The target is a DUF7793 domain-containing protein from Salegentibacter.

Target sequence: MQEESEYATMWVSEGILFFTFKPLAELDLKEAQIIVASRLKFQNKTPYPVLCNIYNLKTVSEEAADYLATEGITLVPAIALLCNSYYHRVLAEVFIKLHNLAKPIQIFSNKQEALDYLQKFI

Starting binder sequence: STGMEKAIREMQRQEKMAQREVAKTLKELRRQALALGKYKTANKAKKQIAKLDEAAKGNDIPLGQRLVAQGLLLIKEALKVVRDAQ

Predicted starting complex, target first:
């Protein structure tokens, strides 16, 4: 089953929620709130570890990042951030360092390694 | 040639974006450190920001990557100082 919203696509396969941001010049708080609400509705109270593909992210505001790190991890026991560039790796590293997330989170450049990591949290 | 040149320009662009992101974060942590009287930490941040800003004027990818890596370590250190002081 797959859902597509204005700002993201998502689906569940083998107990993992696959999440991809759509291209957007800047992700602000309003977009982050819409995205999280859409994911929570899609999850329908079922927790899933998330493989989060950030390839399309450009600029993320401080307010959006704060929201994603707090309310944005509701029903998410663990997160794998999938990066495909040096910039996205640095963006993800800054995000993780700035936010003391209550949930396990790691950065991967290889999808299979990200999936292997997430298997521990199904 | 032109494919390689495009790849190098993209790497340079990504390096500068990474430098900007790290410098932005250090600027905010420096502001917090100053407000808490943590002047050693604030000075370390100021020096690293200056190095990042100077490197961003050029296209030296290895230098930029080294300064970004140093900046990420300093972000971790500065966060500890700021949080311990609150």
């Amino acid at each position: 089953m797959q859902e597509e919203s204005e700002y993201a696509t998502m689906w569940v396969s083998e107990g993992i929620l696959f999440f991809t941001f759509k291209p957007l010049a800047e992700l602000d708080l309003k977009e982050a709130q819409i995205i999280v609400a859409s994911r929570l509705k899609f999850q329908n109270k079922t927790p899933y570890p998330v493989l989060c593909n950030i390839y399309n992210l450009k600029t993320v505001s401080e307010e959006a990042a704060d929201y994603l790190a707090t309310e944005g991890i509701t029903l998410v026991p663990a997160i794998a951030l999938l990066c495909n560039s040096y910039y996205h790796r640095v963006l993800a590293e800054v995000f993780i360092k700035l936010h003391n997330l209550a949930k396990p989170i790691q950065i991967f450049s290889n999808k299979q390694e990200a999936l292997d990591y997430l298997q521990k949290f199904i | 040639s032109t494919g390689m040149e495009k790849a190098i320009r993209e790497m340079q662009r990504q390096e500068k974006m990474a430098q900007r992101e790290v410098a932005k974060t250090l600027k905010e942590l420096r502001r917090q450190a100053l407000a808490l009287g943590k002047y050693k930490t604030a000075n370390k941040a100021k020096k690293q920001i200056a190095k990042l800003d100077e490197a961003a004027k050029g296209n030296d990818i290895p230098l930029g990557q080294r300064l970004v890596a140093q900046g990420l370590l300093l972000i971790k250190e500065a966060l500890k100082v700021v949080r311990d002081a609150q």

Every structure and binding outcome described here is computed, and none has been measured.

## Candidate 1: position 18

In the starting binder, the first parent, A18 on helix 1 rests against target Y86 and V90. What does changing A to L at position 18 do?

Prediction: Predicted binding is much weaker, so the parent stays. No reliable bound structure emerges, possibly because leucine needs more room than this spot offers.

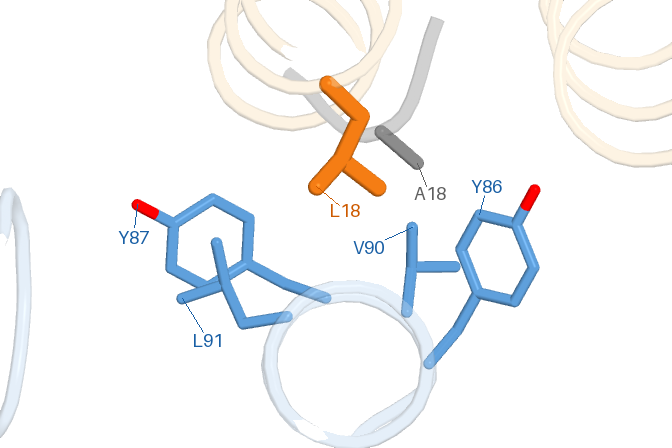
A to L at position 18 near target Y86, Y87, V90 and L91, with the old side chain gray, the new one orange and target residues blue. These views use one predicted model apiece and draw its polar contacts as dashes; some don't hold up in repeat predictions, and the text doesn't count them.

## Candidate 2: position 18

How does A to Y at position 18 fare, putting an aromatic ring where alanine meets target Y86 and V90?

Prediction: The candidate scores far below the parent and is dropped. Its placement on the target is uncertain, and crowding is again the likely cause.

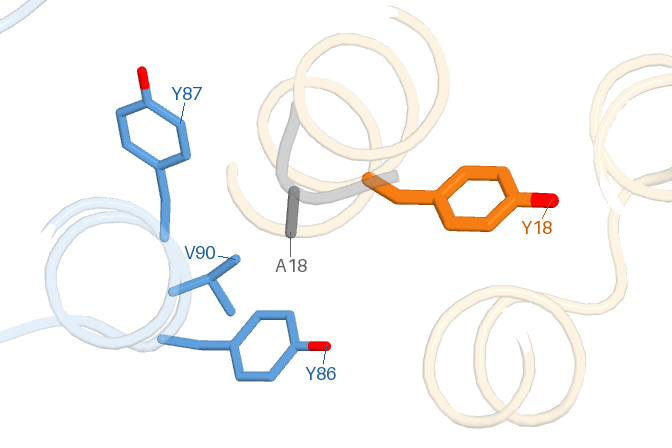
A to Y at position 18, overlaid on the parent's pose, with target Y86, Y87 and V90.

## Candidate 3: position 14

Binder Q14, on helix 1, lies against target Y87. What follows from Q to F at position 14?

Prediction: Predicted binding is reduced, and Q14 stays. The complex cannot be modelled with confidence; a rigid ring may fit less easily than flexible, polar glutamine.

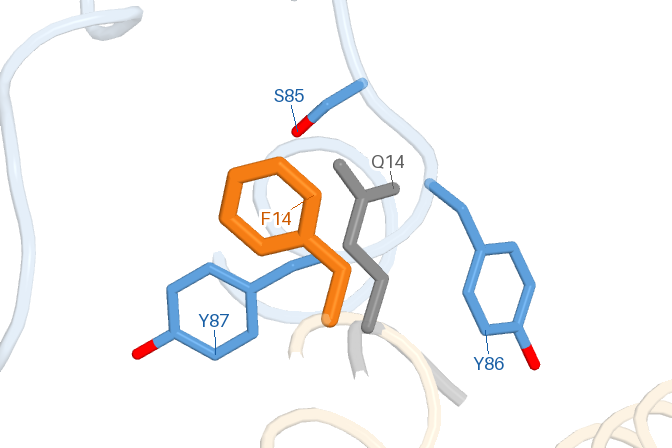
Q to F at position 14, with target S85, Y86 and Y87.

## Candidate 4: position 14

What about Q to Y at position 14, which replaces the glutamine beside target Y87 with a ring bearing a hydroxyl?

Prediction: This candidate also scores below the parent and is set aside. It has no dependable bound arrangement, but the result suggests that adding a polar group does not offset the ring's bulk.

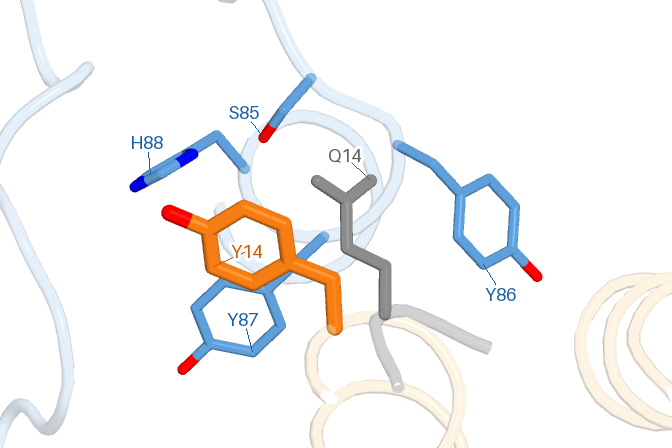
Q to Y at position 14, with target S85, Y86, Y87 and H88.

## Candidate 5: position 28

Binder E28, on helix 1, makes no consistent contact with the target. What is the effect of E to M at position 28?

Prediction: Predicted binding is stronger, and this becomes the parent. M28 packs against target E62 and L98. Methionine probably helps by covering the leucine while removing a negative charge near the target's glutamate.

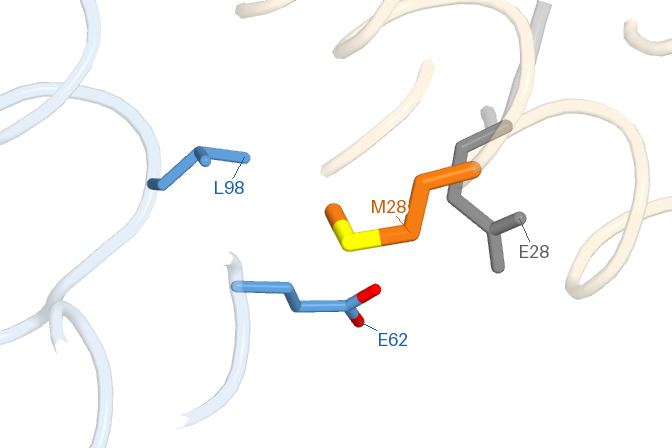
E to M at position 28, with target E62 and L98.

## Candidate 6: position 21

Binder E21, also on helix 1, touches target L91. How does E to L at position 21 compare with the parent?

Prediction: It scores above the parent and takes its place. L21 reaches target Y87, V90, L91 and V94. This largely nonpolar patch likely suits leucine better than a carboxylate, which is costly to bury.

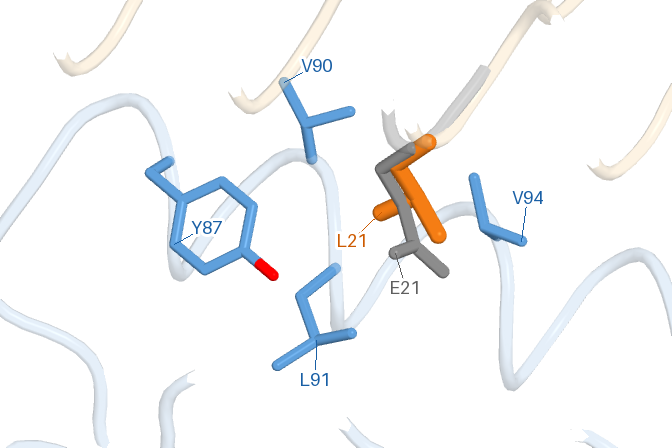
E to L at position 21, with target Y87, V90, L91 and V94.

## Candidate 7: positions 31 and 83

Binder R31 on helix 1 grazes target E62, while R83 on helix 3 hydrogen-bonds to the backbone of target L98. What happens with R to F at position 31 and R to M at position 83?

Prediction: Predicted binding is essentially unchanged, and the parent remains. Neither new residue holds a target contact, suggesting that the arginines' contacts contribute little.

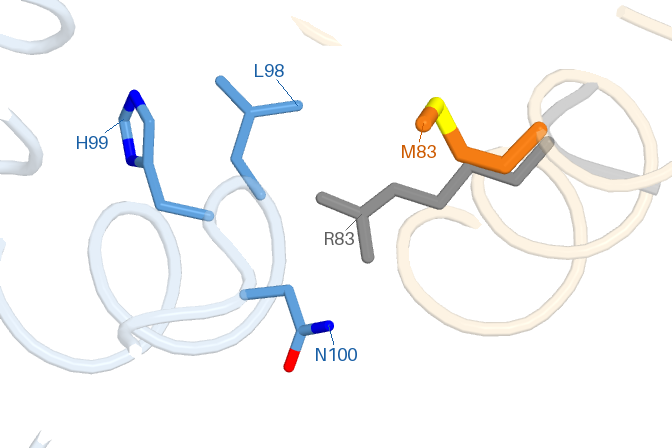
R to M at position 83, with target L98, H99 and N100.

## Candidate 8: positions 15 and 79

Binder E15 on helix 1 packs against and hydrogen-bonds to target Y86, and L79 on helix 3 touches target L98. What comes of E to V at position 15 with L to A at position 79?

Prediction: Predicted binding is improved, and both mutations carry forward. Each position keeps its packing partner, though the hydrogen bond to Y86 goes. Binder M11 now meets target Y86, binder I75 meets target K97, and binder Q14 hydrogen-bonds to the backbone of target Y87. Smaller side chains may let the helices settle closer, but neither mutation can be credited alone.

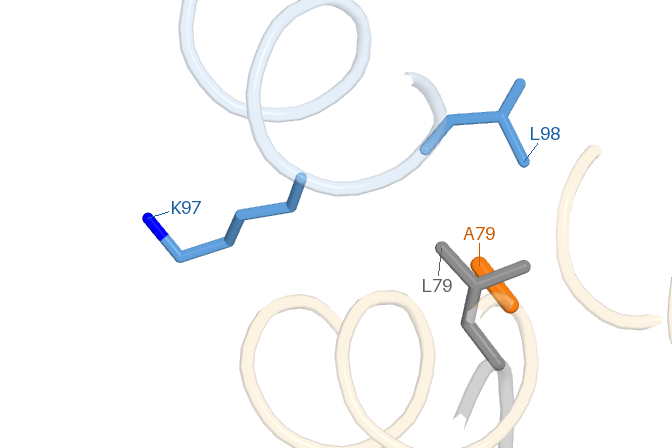
L to A at position 79, with target K97 and L98.

## Candidate 9: positions 31 and 43

In this parent, R31 forms a salt bridge with target E62, and N43 on helix 2 has no regular target partner. What results from R to K at position 31 plus N to K at position 43?

Prediction: The candidate scores about level with the parent and is not kept. Neither lysine engages the target consistently, so the salt bridge appears dispensable.

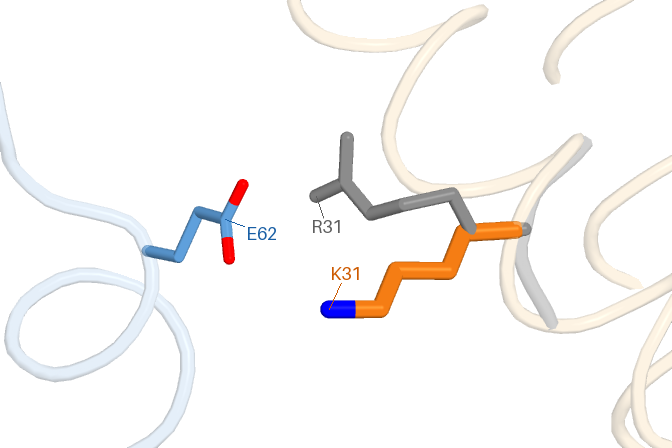
R to K at position 31, with target E62.

## Candidate 10: position 31

What does R to K at position 31 do alone, replacing the arginine paired with target E62?

Prediction: Predicted binding is about the same, so R31 stays. The shorter lysine again loses the salt bridge, which may be worth little because water competes for both charges.

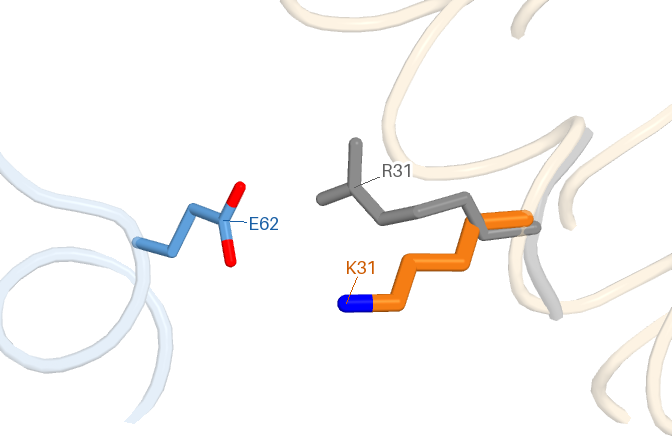
R to K at position 31 as a single mutation, with target E62.

## Candidate 11: position 65

Binder Q65, on helix 3, leans on target Y86. Does Q to E at position 65 alter the picture?

Prediction: Predicted binding is effectively unchanged, and the parent stands. E65 still touches Y86, and binder L21 picks up a contact with target Y87. Glutamate's similar shape probably preserves the packing.

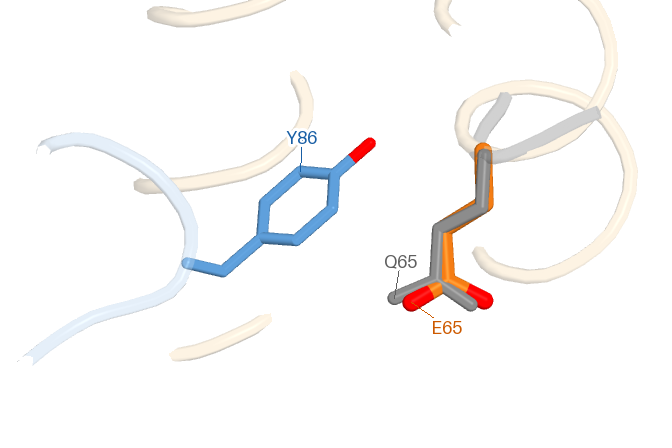
Q to E at position 65, with target Y86.

## Candidate 12: position 68

Binder V68, on helix 3, sits against target V90. How does V to Y at position 68 fare?

Prediction: Predicted binding is greatly reduced, and valine is retained. Y68 touches target Y86 and V90, while binder Q14 shifts its packing from target Y87 to Y86. Binder L21 gains target Y87, and binder I75 gains target V94. Despite these added contacts, the large ring may push the helices out of their preferred fit.

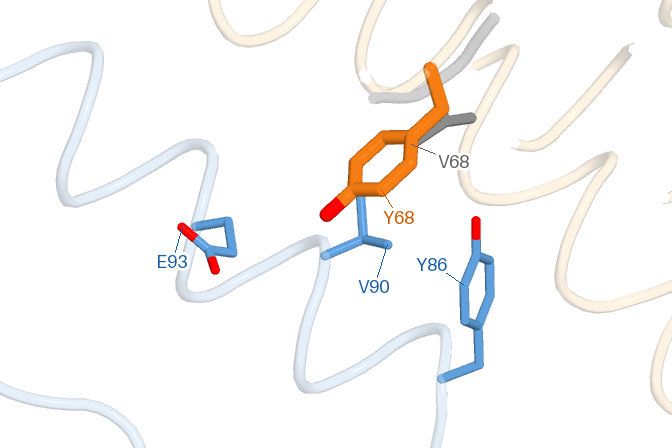
V to Y at position 68, with target Y86, V90 and E93.

## Candidate 13: position 17

Binder M17, on helix 1, packs against target Y87. What happens with M to E at position 17?

Prediction: It scores roughly even with the parent, which stays. E17 keeps the contact, perhaps laying its carbon atoms against the ring while its charge remains in water.

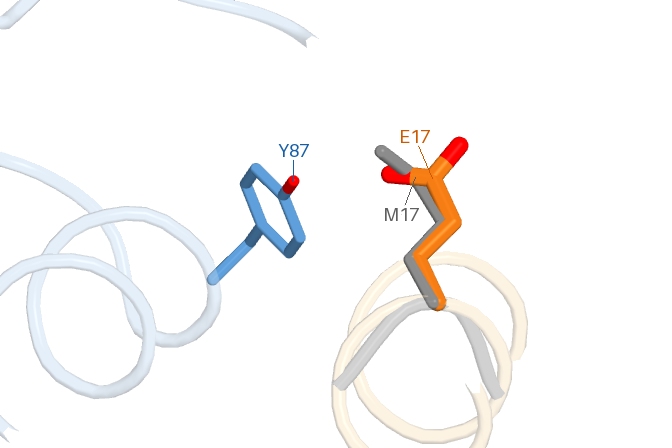
M to E at position 17, with target Y87.

## Candidate 14: position 25

Binder T25, on helix 1, meets target V94 and L98. What does T to Q at position 25 bring?

Prediction: Predicted binding hardly moves, and T25 is kept. Glutamine touches the same residues; binder L21 gains target Y87, while binder M28 loses target L98. These shifts may offset each other.

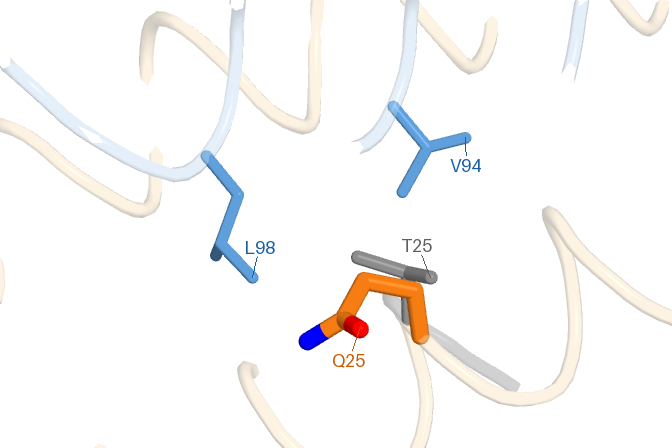
T to Q at position 25, with target V94 and L98.

## Candidate 15: position 43

Binder N43, on helix 2, lacks a persistent target contact. What is the effect of N to R at position 43?

Prediction: Predicted binding is practically unchanged, leaving the parent in place. Arginine finds no partner either, probably because it lies too far from the target.

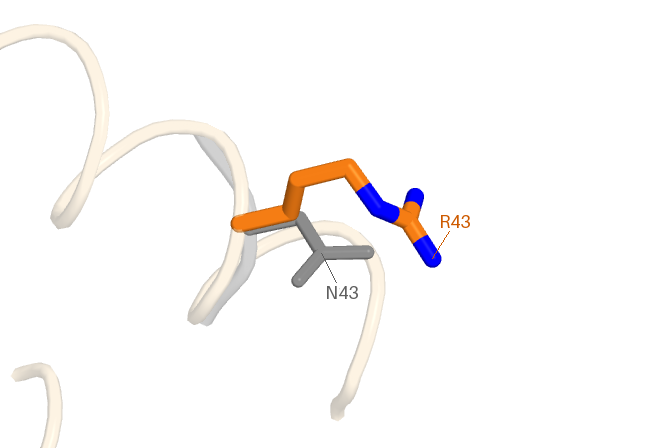
N to R at position 43, with no target residue near enough to draw.

## Candidate 16: positions 75 and 76

On binder helix 3, I75 touches target K97 and L98, and K76 touches target K97. What follows from I to F at position 75 with K to D at position 76?

Prediction: Predicted binding is weaker, and neither mutation is kept. Both positions retain their partners, and D76 adds a salt bridge to target K97. However, binder Q14 loses its hydrogen bond to the target Y87 backbone, binder L29 loses target L98, and binder L72 loses target E93. The pair may shift the binder, though their separate effects are unknown.

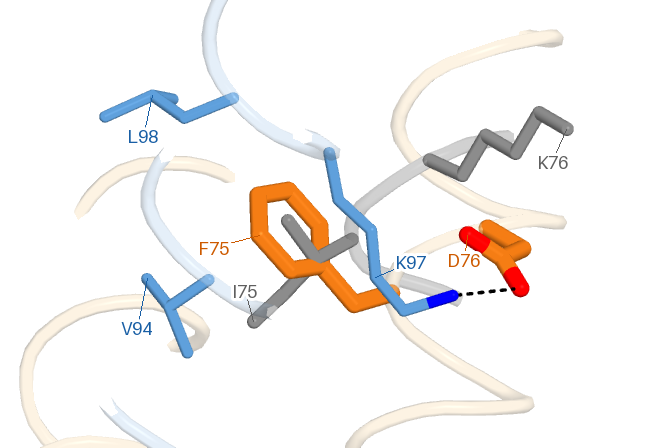
I to F at position 75 and K to D at position 76, with target V94, K97 and L98.

## Candidate 17: position 9

Binder R9, early in helix 1, has no lasting contact with the target. How does R to K at position 9 compare?

Prediction: It scores on a par with the parent and is not adopted. Lysine likewise stays clear of the target and keeps the positive charge, so presumably little changes.

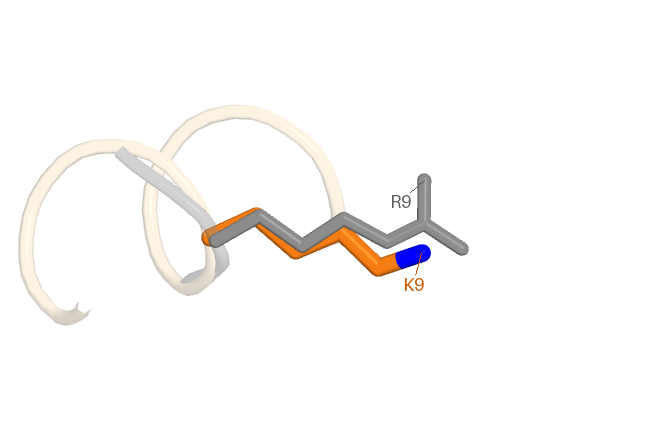
R to K at position 9, with no target residue close enough to show.

## Candidate 18: positions 18 and 76

Binder A18 contacts target Y86 and V90, and binder K76 contacts target K97. What happens when A to Y at position 18 accompanies K to W at position 76?

Prediction: The candidate scores far below the parent and is discarded. No trustworthy bound structure results. Candidate 2 makes Y18 the likely cause, leaving the effect of tryptophan unresolved.

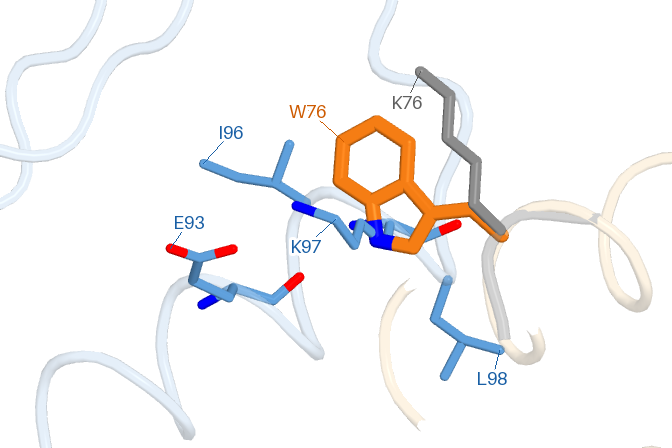
K to W at position 76, overlaid on the parent's pose, with target E93, I96, K97 and L98.

## Candidate 19: position 18

What does A to S at position 18 do, adding a hydroxyl where alanine meets target Y86 and V90?

Prediction: Predicted binding is about unchanged, and alanine stays. Serine keeps both contacts, supporting the idea that size is the main constraint here.

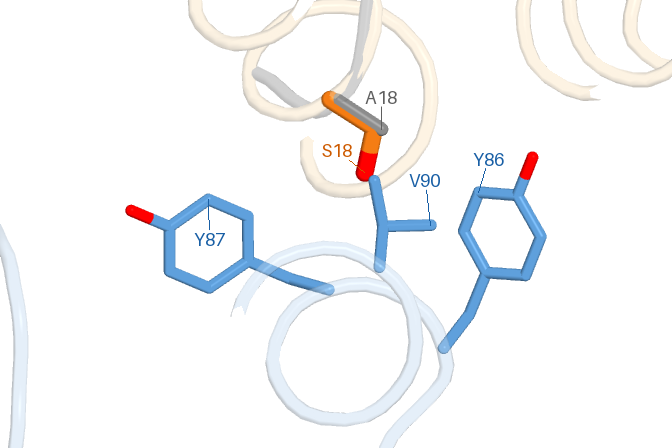
A to S at position 18, with target Y86, Y87 and V90.

## What the predictions favor

The best design is candidate 8, whose predicted binding is much stronger than the starting binder's and whose interface is confidently modelled. It carries E to V at position 15, E to L at position 21, E to M at position 28 and L to A at position 79.

Final binder sequence: STGMEKAIREMQRQVKMAQRLVAKTLKMLRRQALALGKYKTANKAKKQIAKLDEAAKGNDIPLGQRLVAQGLLLIKEAAKVVRDAQ

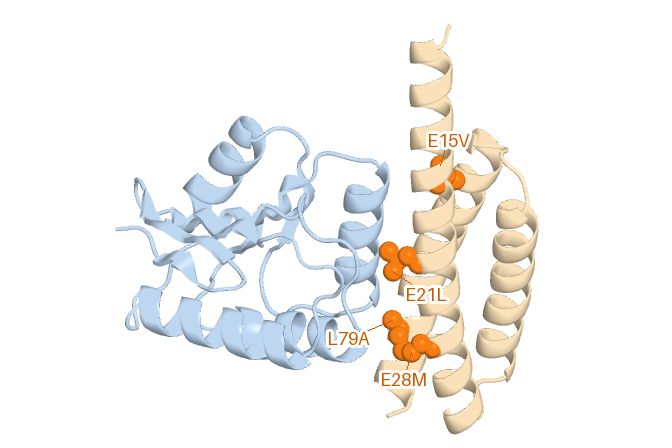
The final complex, with the target pale blue, the binder pale orange and side chains that differ from the start as orange spheres.

The predictions favor a binder whose helices 1 and 3 cover the largely nonpolar target surface formed by Y86, Y87, V90, L91, V94 and L98. Leucine at binder position 21 and methionine at 28 are each preferred to glutamate, and valine at 15 with alanine at 79 is favored as a pair. Position 18 calls for a small side chain, alanine or serine, while glutamine at 14 and valine at 68 are the best of those tried.

The substitutions tried at binder positions 17, 25 and 65 keep their packing and make little difference. The same indifference holds for losing the polar contacts at 31 and 83, and for mutations outside the interface at 9 and 43. The predictions argue against leucine or tyrosine at 18, aromatic rings at 14, tyrosine at 68, and phenylalanine at 75 combined with aspartate at 76. Overall, they favor nonpolar side chains sized to the available space over extra bulk or extra salt bridges.